Side-chain changes in an antibody against a tetratricopeptide repeat protein

The target is a tetratricopeptide repeat family protein from Synechococcales.

Target sequence: MKASSCLEDLNLQRLDKALDHCNAVVVSHPGNPVPLTDRSLIQTLMGRDEEACADVSQALSLLKDQNKSRDPLLEHELDVRQQSCKQRDTMAGNG

Starting Fv, with heavy (H:) and light (L:) chains each numbered sequentially: VH: EVQLVESGGGLVQPGRSLTLSCGASGFLFIIYAMHWVRQAPGKGLEWVSGISALGDDIGYADSVKGRFIISRDNAKNSLYLHMRSLTAEDTALYYCAKGGKYFYSSRSVFAYWGQGTLVTVSS VL: QSVLTQPPSVSAAPGQKVAISCSGSTSNIGALPVSWYQQFPGTAPKLLLYDNDERPSGIPDRFSGSKSGTSATLGITGLQTGDEAVYFCSTFDVILFAFLFGGGTKLTVL

In silico complex, binder last:
């Protein structure tokens, strides 16, 4: 399965199946930030904000280990999501 | 079939405001970045603004920064461009364009375009 | 002046080939993939190539792309009168933090 396949044929009525599929993609591609980035979106759509933010943090860590990967725009996307996570924690009172 | 339909263009005086809308169908709108691209009569293409799937990342061209506000309503599959302080240099055909799943991804391209809505700013 | 520089026009006879250049810098073409758009008069642009040389479904293989350093090239072989259009290159610039389009190249098939 391709590292980019998490969001293929996404069905909003079956986000549980999308998550199961993306979990398998993440396991199949250790060290690749792409499936974690996509899983965080699925988790956000499901209202699982803590899990989504953990995936964002892990994806950013992988990009830094790759010495500023060849997709610096993915790093920016993840930085923005991480800032949203910090703001959400503040509004929810979880800090 | 992907369809993007822009509306809200028209003739406005300088200094006035206008809101453009884009209705989207044929794809899962909420997982894609969306963009506005404009083309002045007889001129080339200029990227105006873009917004991420979740709306948490927004970009603007320097020429419109501080005057234009992009937004989206994922429940209505709709993209908006709120334009303030319009000048004659904003006269253009405004296209709605579908981007990729990431706003700034290296594979983020303008794969599908609407037919555009014309904005004319004239005294 | 466009940050991405294209010749304003090119021309060739039917059956021949042309190359359309797009010159940028290390912060755009030198760092990120290039896409190309075709626009016929009175119509919206259409994605012609992405990721430097990838063709979407329905684009014939006589359209090709390449990139070297800070320049990209759109190649068209077996020219047809129906190829008369304006061609735009595009990429993202990591310093300006904006999407860029070239000024466009008008192709005339004589």
């Amino acid at each position: 399965m391709k590292a980019s396949s998490c969001l293929e044929d996404l069905n909003l009525q079956r986000l549980d199946k999308a998550l199961d599929h993306c979990n398998a993609v993440v396991v199949s591609h250790p060290g690749n930030p792409v499936p974690l980035t996509d899983r965080s979106l699925i988790q956000t759509l499901m209202g699982r904000d803590e899990e989504a933010c953990a995936d964002v943090s892990q994806a950013l860590s992988l990009l830094k280990d790759q010495n500023k990967s060849r997709d610096p725009l993915l790093e920016h996307e993840l930085d923005v999501r991480q800032q949203s996570c910090k703001q959400r924690d503040t509004m929810a009172g979880n800090g | 079939e992907v369809q993007l339909v822009e509306s809200g263009g028209g003739l406005v005086q300088p200094g006035r405001s206008l809101t453009l809308s884009c209705g989207a169908s044929g794809f899962l709108f909420i997982i894609y970045a969306m963009h506005w691209v404009r083309q002045a009569p007889g001129k080339g293409l200029e990227w105006v603004s873009g917004i991420s799937a979740l709306g948490d990342d927004i970009g603007y061209a320097d020429s419109v920064k501080g005057r234009f506000i992009i937004s989206r309503d994922n429940a209505k599959n709709s993209l908006y461009l709120h334009m303030r302080s319009l000048t004659a240099e904003d006269t253009a055909l405004y296209y709605c364009a579908k981007g990729g799943k990431y706003f700034y991804s290296s594979r983020s391209v303008f794969a599908y375009w609407g037919q555009g809505t014309l904005v004319t700013v004239s005294s | 002046q466009s940050v991405l520089t294209q010749p304003p026009s090119v021309s060739a006879a039917p059956g021949q080939k042309v190359a359309i250049s797009c010159s940028g810098s290390t912060s755009n073409i030198g760092a990120l993939p290039v896409s190309w758009y075709q626009q016929f008069p009175g119509t919206a642009p259409k994605l012609l190539l992405y990721d430097n040389d990838e063709r979407p479904s329905g684009i014939p293989d006589r359209f090709s792309g390449s990139k070297s350093g800070t320049s990209a090239t759109l190649g068209i072989t077996g020219l047809q009168t129906g190829d008369e259009a304006v061609y735009f290159c595009s990429t993202f610039d990591v310093i300006l933090f904006a999407f860029l389009f070239g000024g466009g190249t008008k192709l005339t098939v004589l």

All structures and binding changes here are computed predictions rather than measurements.

The first round is H:I30Y/H:S105N. In CDR-H1, H:Ile30 rests against target residues Leu12 and Leu45, while H:Ser105 in CDR-H3 grazes Leu73. Compared with the starting design, our initial reference, the pair produces much looser predicted binding. No reliable pose emerges, though tyrosine may be too bulky between the leucines.

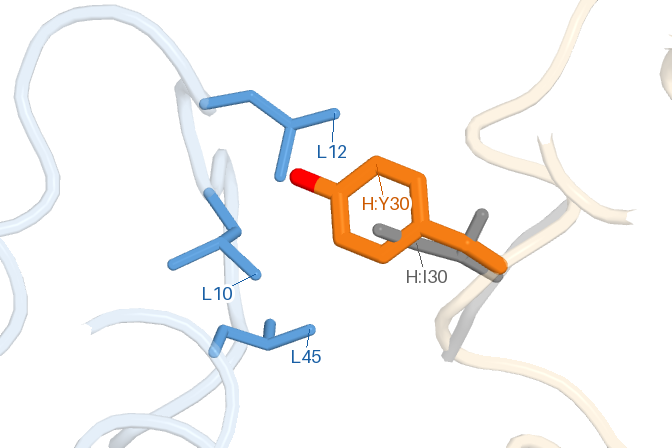
H:I30Y near Leu10, Leu12 and Leu45, with the variant laid onto the earlier pose, the old side chain gray, the new one orange and the target blue. In every panel, a dashed line is a polar contact in that particular model; only those that persist from model to model count as bonds in the text.

Next comes H:L54W/L:L32I. H:Leu54 in CDR-H2 contacts Leu41 and Thr44, and L:Leu32 in CDR-L1 contacts Leu73. In our screen, these changes are predicted to weaken binding sharply. The pose is uncertain; either the large indole or isoleucine's different branching could spoil the fit.

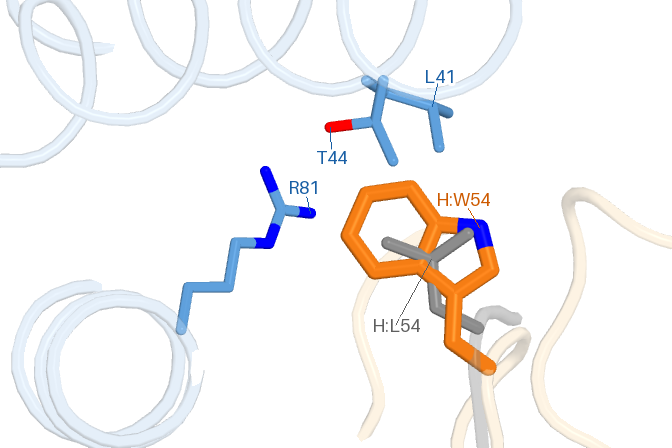
H:L54W beside Leu41, Thr44 and Arg81.

In H:D57E/L:F92W, both side chains grow. H:Asp57 hydrogen-bonds to His76, touches Val80 and lies near the like-charged Glu77; L:Phe92 in CDR-L3 meets Leu73. Relative to the reference, the modelled changes seem to disfavor complex formation. There is no dependable pose to interpret, but glutamate retains the potentially repulsive charge.

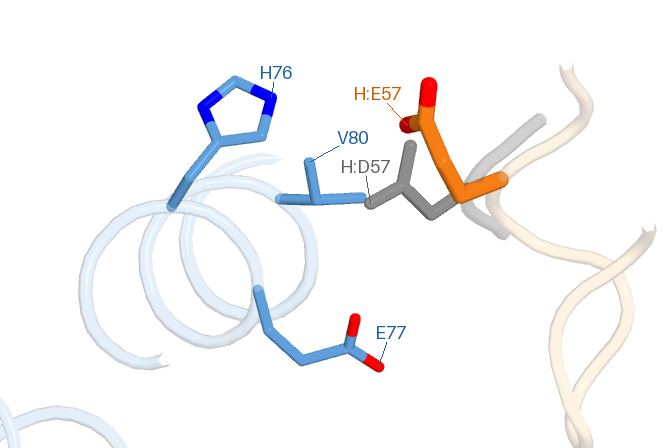
H:D57E with His76, Glu77 and Val80.

H:S106N/L:V94F replaces two residues that only brush Leu73. Incorporating it is expected to leave affinity about the same. Neither new side chain holds a steady contact, which probably explains the indifference.

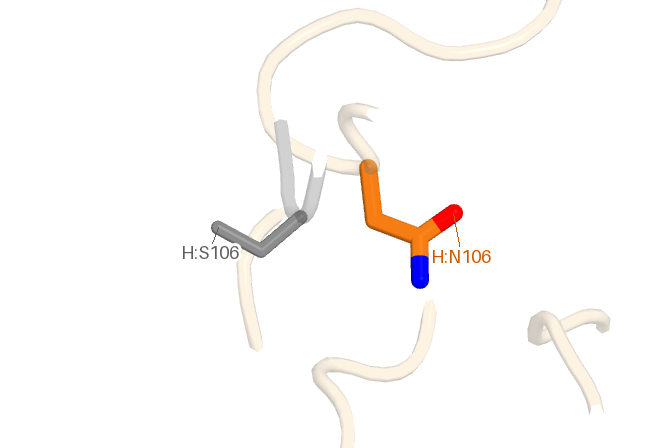
H:S106N, with the old binder laid onto the new pose and no target residue close enough to draw.

H:L54K/H:K101S alters the leucine against Leu41 and Thr44, and a CDR-H3 lysine that touches Leu7 and forms a salt bridge with Asp38. The pair produces looser predicted binding than the reference. The model cannot place it reliably. Putting charge against Leu41 and removing the salt bridge are both plausible costs.

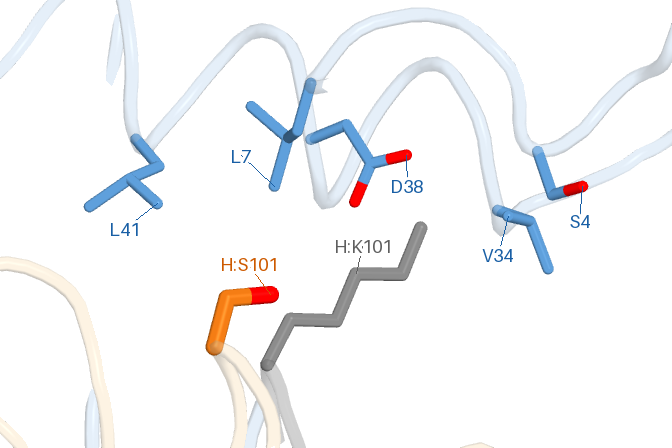
H:K101S amid Leu7, Asp38 and Leu41.

H:Y104G/L:V94D removes a ring lying against Leu73 and His76 and puts an acid where valine skims Leu73. It is predicted to strengthen binding greatly and becomes the reference. L:Asp94 forms a salt bridge with Arg70 in a target loop and touches Pro72, while H:Gly104 only grazes Leu73. The charge pair likely helps, and glycine may let CDR-H3 settle differently, but their shares cannot be separated.

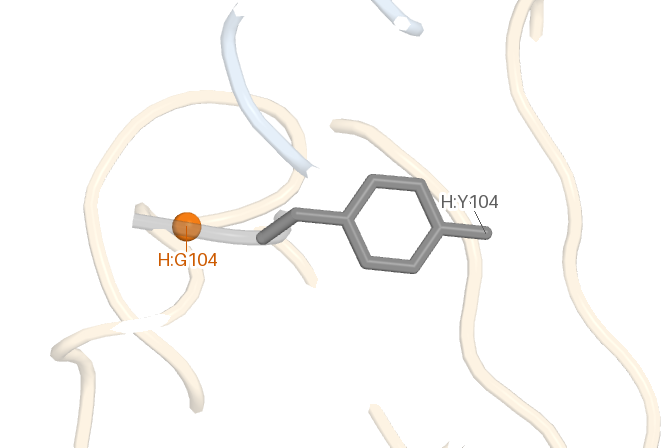
H:Y104G, with the old binder laid onto the new pose and no target residue near enough to show.

H:L28F/H:I31V returns to CDR-H1, where H:Leu28 contacts Leu10 and Leu12 and H:Ile31 contacts Leu41. In the model, it seems to disfavor complex formation. Phenylalanine adds Asn11, and valine adds Leu7 and Leu10, yet H:Tyr102 loses its packing against Asp38, and H:Phe103 against Leu73 and Glu77. Local gains may come at the expense of CDR-H3.

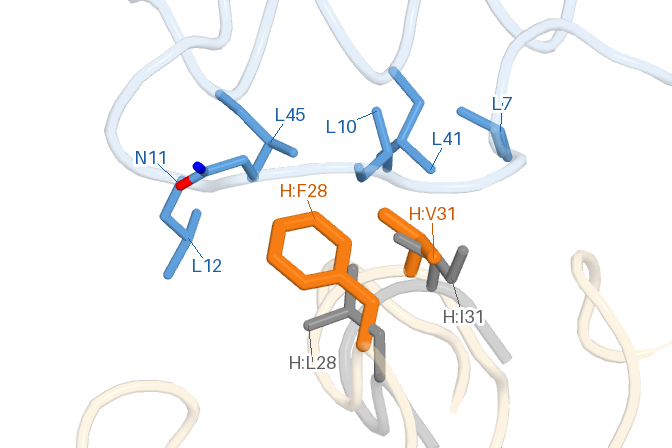
H:L28F/H:I31V with Leu7, Leu10, Asn11, Leu12 and Leu41.

H:Y102G/H:F103Y changes those CDR-H3 rings directly. H:Tyr102 touches Leu7, Thr37, Leu41 and Leu74 and hydrogen-bonds to Asp38; H:Phe103 meets Leu73 and Glu77, bonding to the latter through its backbone. Incorporating the pair is expected to boost affinity, and it is carried forward. Glycine makes only glancing contact, while H:Tyr103 reaches Thr37, Glu77 and Arg81. Removing one ring may let its neighbor settle between the target helices.

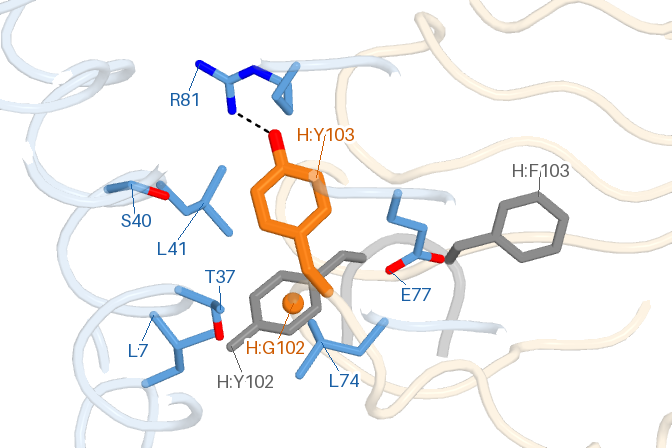
H:Y102G/H:F103Y among Leu7, Thr37, Leu41, Leu74, Glu77 and Arg81.

H:S106D/L:F97D introduces acids at a serine with no steady contact in this reference and a CDR-L3 phenylalanine resting on His76. It produces far looser predicted binding. H:Asp106 finds no partner, L:Asp97 scarcely reaches His76, and L:Asp94 leaves Pro72. Lost aromatic packing and added negative charge near an acidic target probably outweigh a new salt bridge from H:Lys101 to Glu8.

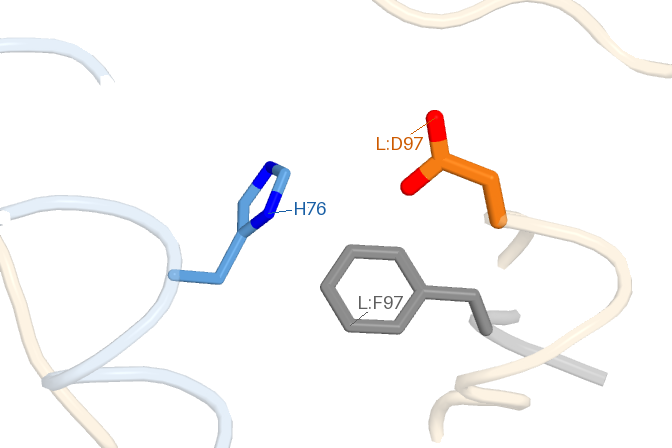
L:F97D next to His76.

H:D56I/H:D57Y replaces two CDR-H2 acids. Both touch Val80; H:Asp56 forms a salt bridge with Arg81, and H:Asp57 hydrogen-bonds to His76 while sitting against Glu77. Our screen predicts stronger binding, making this the reference. H:Ile56 covers Glu77 and Val80, and H:Tyr57 lies along Leu73, His76 and Glu77. Hydrogen bonds appear from H:Ser52 to Glu77 and H:Tyr103 to Ser40. Relieved repulsion and added nonpolar contact apparently repay the lost salt bridge.

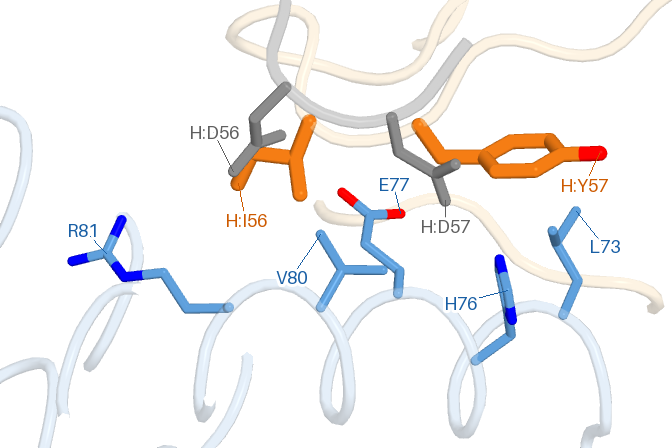
H:D56I/H:D57Y along Leu73, His76, Glu77, Val80 and Arg81.

In H:Y103R/L:F97L, the outgoing tyrosine contacts Thr37, Leu74, Glu77 and Leu78 and bonds to Ser40, and the phenylalanine covers Pro72, Leu73 and His76. The modelled pair seems to strongly disfavor complex formation. Arginine keeps only Thr37, forming no salt bridge with Glu77, and leucine has no steady contact. Both sites may need a broad ring.

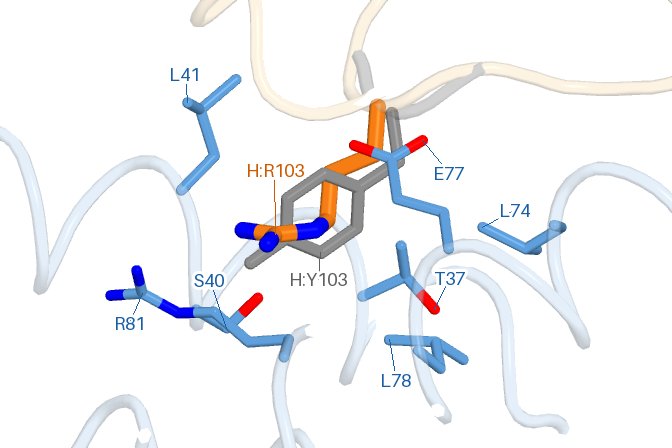
H:Y103R surrounded by Thr37, Ser40, Leu74, Glu77 and Leu78.

H:L28W/L:F97L combines the same light-chain change with enlargement of the leucine on Leu10 and Leu12. Incorporating it is expected to reduce affinity substantially. Tryptophan adds Asn11 and a hydrogen bond to the Leu10 backbone, but L:Leu97 retains only His76, and the bonds from H:Ser52 to Glu77 and H:Tyr103 to Ser40 vanish. L:F97L is again a suspect, though never tested alone.

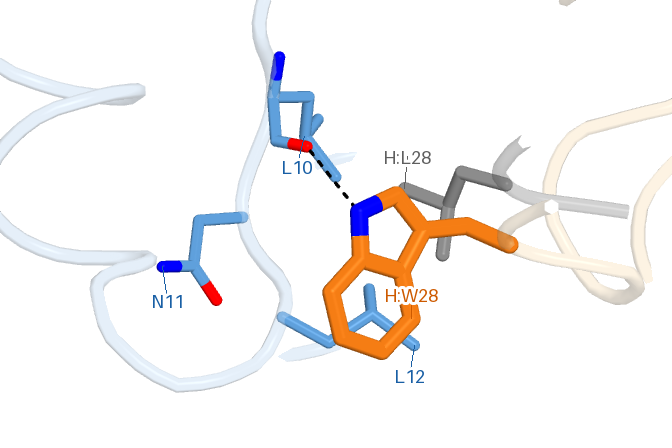
H:L28W against Leu10, Asn11 and Leu12.

H:L28H/H:S52K changes that same leucine and the serine bonded to Glu77. Against the reference, it produces much looser predicted binding. Histidine keeps both leucine contacts and bonds to the Leu10 backbone, and lysine forms a salt bridge with Glu77. However, H:Tyr57 loses its packing along Leu73, His76 and Glu77, suggesting that the long lysine displaces it.

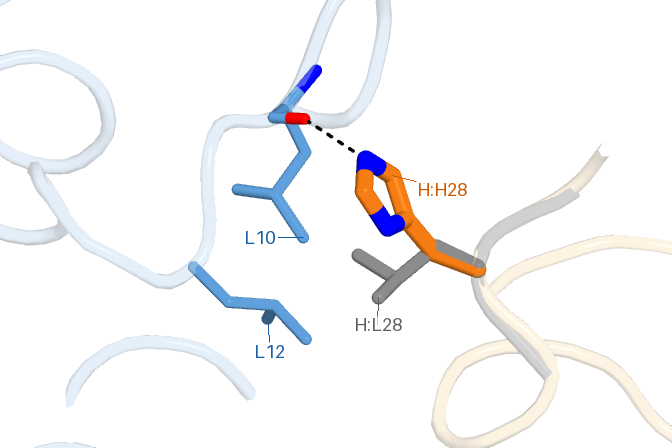
H:L28H by Leu10 and Leu12.

H:A33G/H:G100E involves CDR-H1 and CDR-H3 positions without steady target contacts. It is predicted to strengthen binding and becomes the reference. Neither new residue engages the target. H:Tyr57 trades packing on His76 and Glu77 for a backbone hydrogen bond to Glu77, and H:Tyr103 nestles against Ser40. The contacts do not clearly explain the gain; loop shape may be involved.

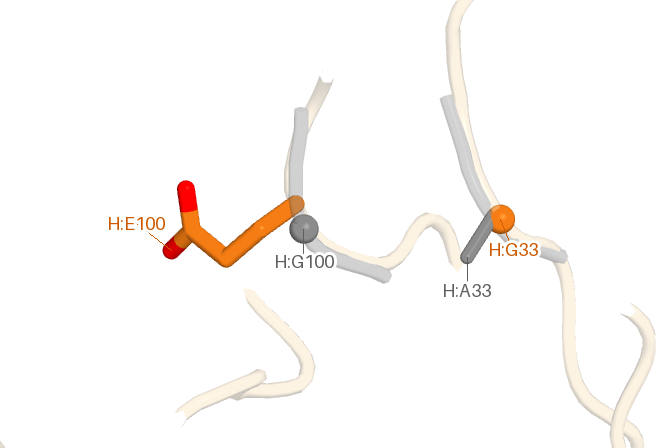
H:A33G/H:G100E, with no target residue within drawing range.

In H:G102L/H:S106G, the original glycine skims Leu7 and Leu41, while the serine now touches Pro72 and hydrogen-bonds to Asp71 through both backbone and side chain. The pair seems to strongly disfavor complex formation in the model. H:Leu102 contacts Leu7, Asp38 and Leu41, but H:Tyr103 loses Ser40, and H:Gly106 gives up Asp71. Crowding of the tyrosine and loss of a polar anchor could both contribute.

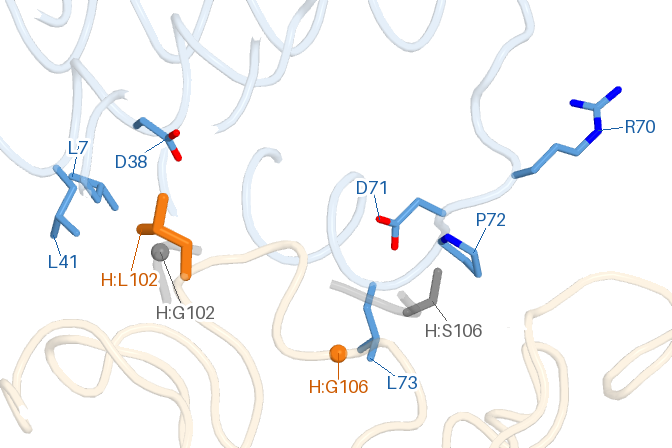
H:G102L/H:S106G with Leu7, Asp38, Leu41, Asp71, Pro72 and Leu73.

H:Y57N/L:D94E changes the tyrosine engaging Leu73 and Glu77 and the aspartate engaging Arg70 and Pro72. Incorporating it is expected to reduce affinity. Glutamate preserves the aspartate's contacts. Asparagine bonds to His76 and Glu77 and touches Val80 but leaves Leu73, while H:Ser52 and H:Ile56 lose Glu77 and H:Tyr103 loses its Ser40 bond. The missing ring is the likelier cause.

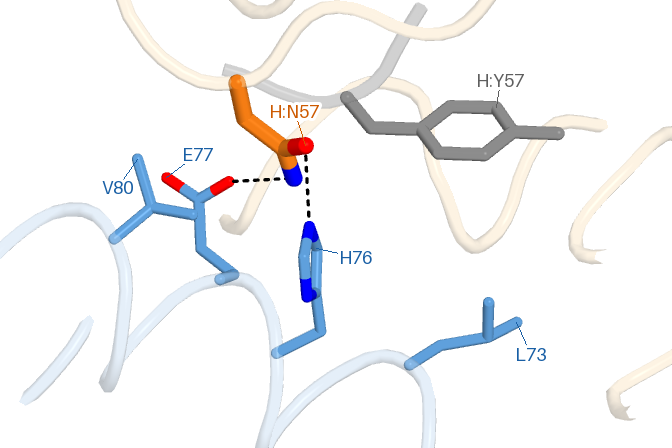
H:Y57N near Leu73, His76, Glu77 and Val80.

H:K101P/H:Y103G replaces the lysine on Leu7 and the tyrosine that spans Thr37, Leu74, Glu77 and Leu78 while bonding to Ser40 and Arg81. It produces looser predicted binding than the reference. Proline keeps Leu7, but glycine merely brushes Leu41. Emptying the tyrosine's site probably dominates, although proline could also constrain the loop.

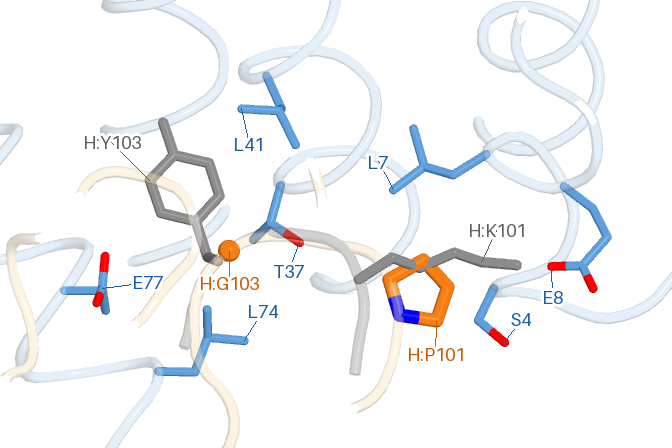
H:K101P/H:Y103G with Leu7, Thr37, Leu41, Leu74 and Glu77.

The best design carries H:A33G/H:D56I/H:D57Y/H:G100E/H:Y102G/H:F103Y/H:Y104G/L:V94D. It has a confidently modelled interface and is predicted to bind far more tightly than the start.

Final sequence: VH: EVQLVESGGGLVQPGRSLTLSCGASGFLFIIYGMHWVRQAPGKGLEWVSGISALGIYIGYADSVKGRFIISRDNAKNSLYLHMRSLTAEDTALYYCAKGEKGYGSSRSVFAYWGQGTLVTVSS VL: QSVLTQPPSVSAAPGQKVAISCSGSTSNIGALPVSWYQQFPGTAPKLLLYDNDERPSGIPDRFSGSKSGTSATLGITGLQTGDEAVYFCSTFDDILFAFLFGGGTKLTVL

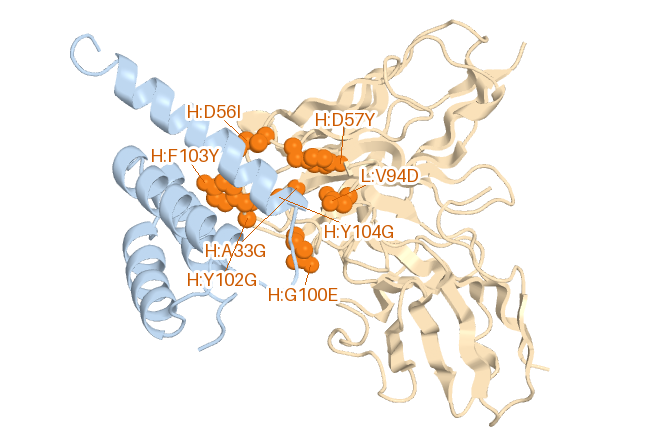
The whole final complex, with the target pale blue, the binder pale orange and side chains that differ from the start as orange spheres.

Since changes always come in pairs, single-position preferences remain inferences. The predictions favor a tyrosine at H:103, flanked by glycines, reaching between the target helices to pack against Thr37, Leu74 and Leu78 and bond to Ser40 and Arg81. Along the helix bearing Leu73, Glu77 and Val80, they favor uncharged residues: small H:Ser52, aliphatic H:Ile56 and aromatic H:Tyr57. Pro72 and Leu73 suit the phenylalanines at L:92 and L:97, and the preceding loop suits an acid at L:94 for Arg70 and serine at H:106 for Asp71. The nonpolar patch of Leu10, Leu12 and Leu41 is best served, among the variants tried, by the original leucines and isoleucines at H:28, H:30, H:31 and H:54.

The predictions argue against acids beside Glu77, rings at H:28, bulk next to H:Tyr103, and removing the aromatics at H:57, H:103 or L:97. A new hydrogen bond or salt bridge appears to offer little when established packing is lost elsewhere.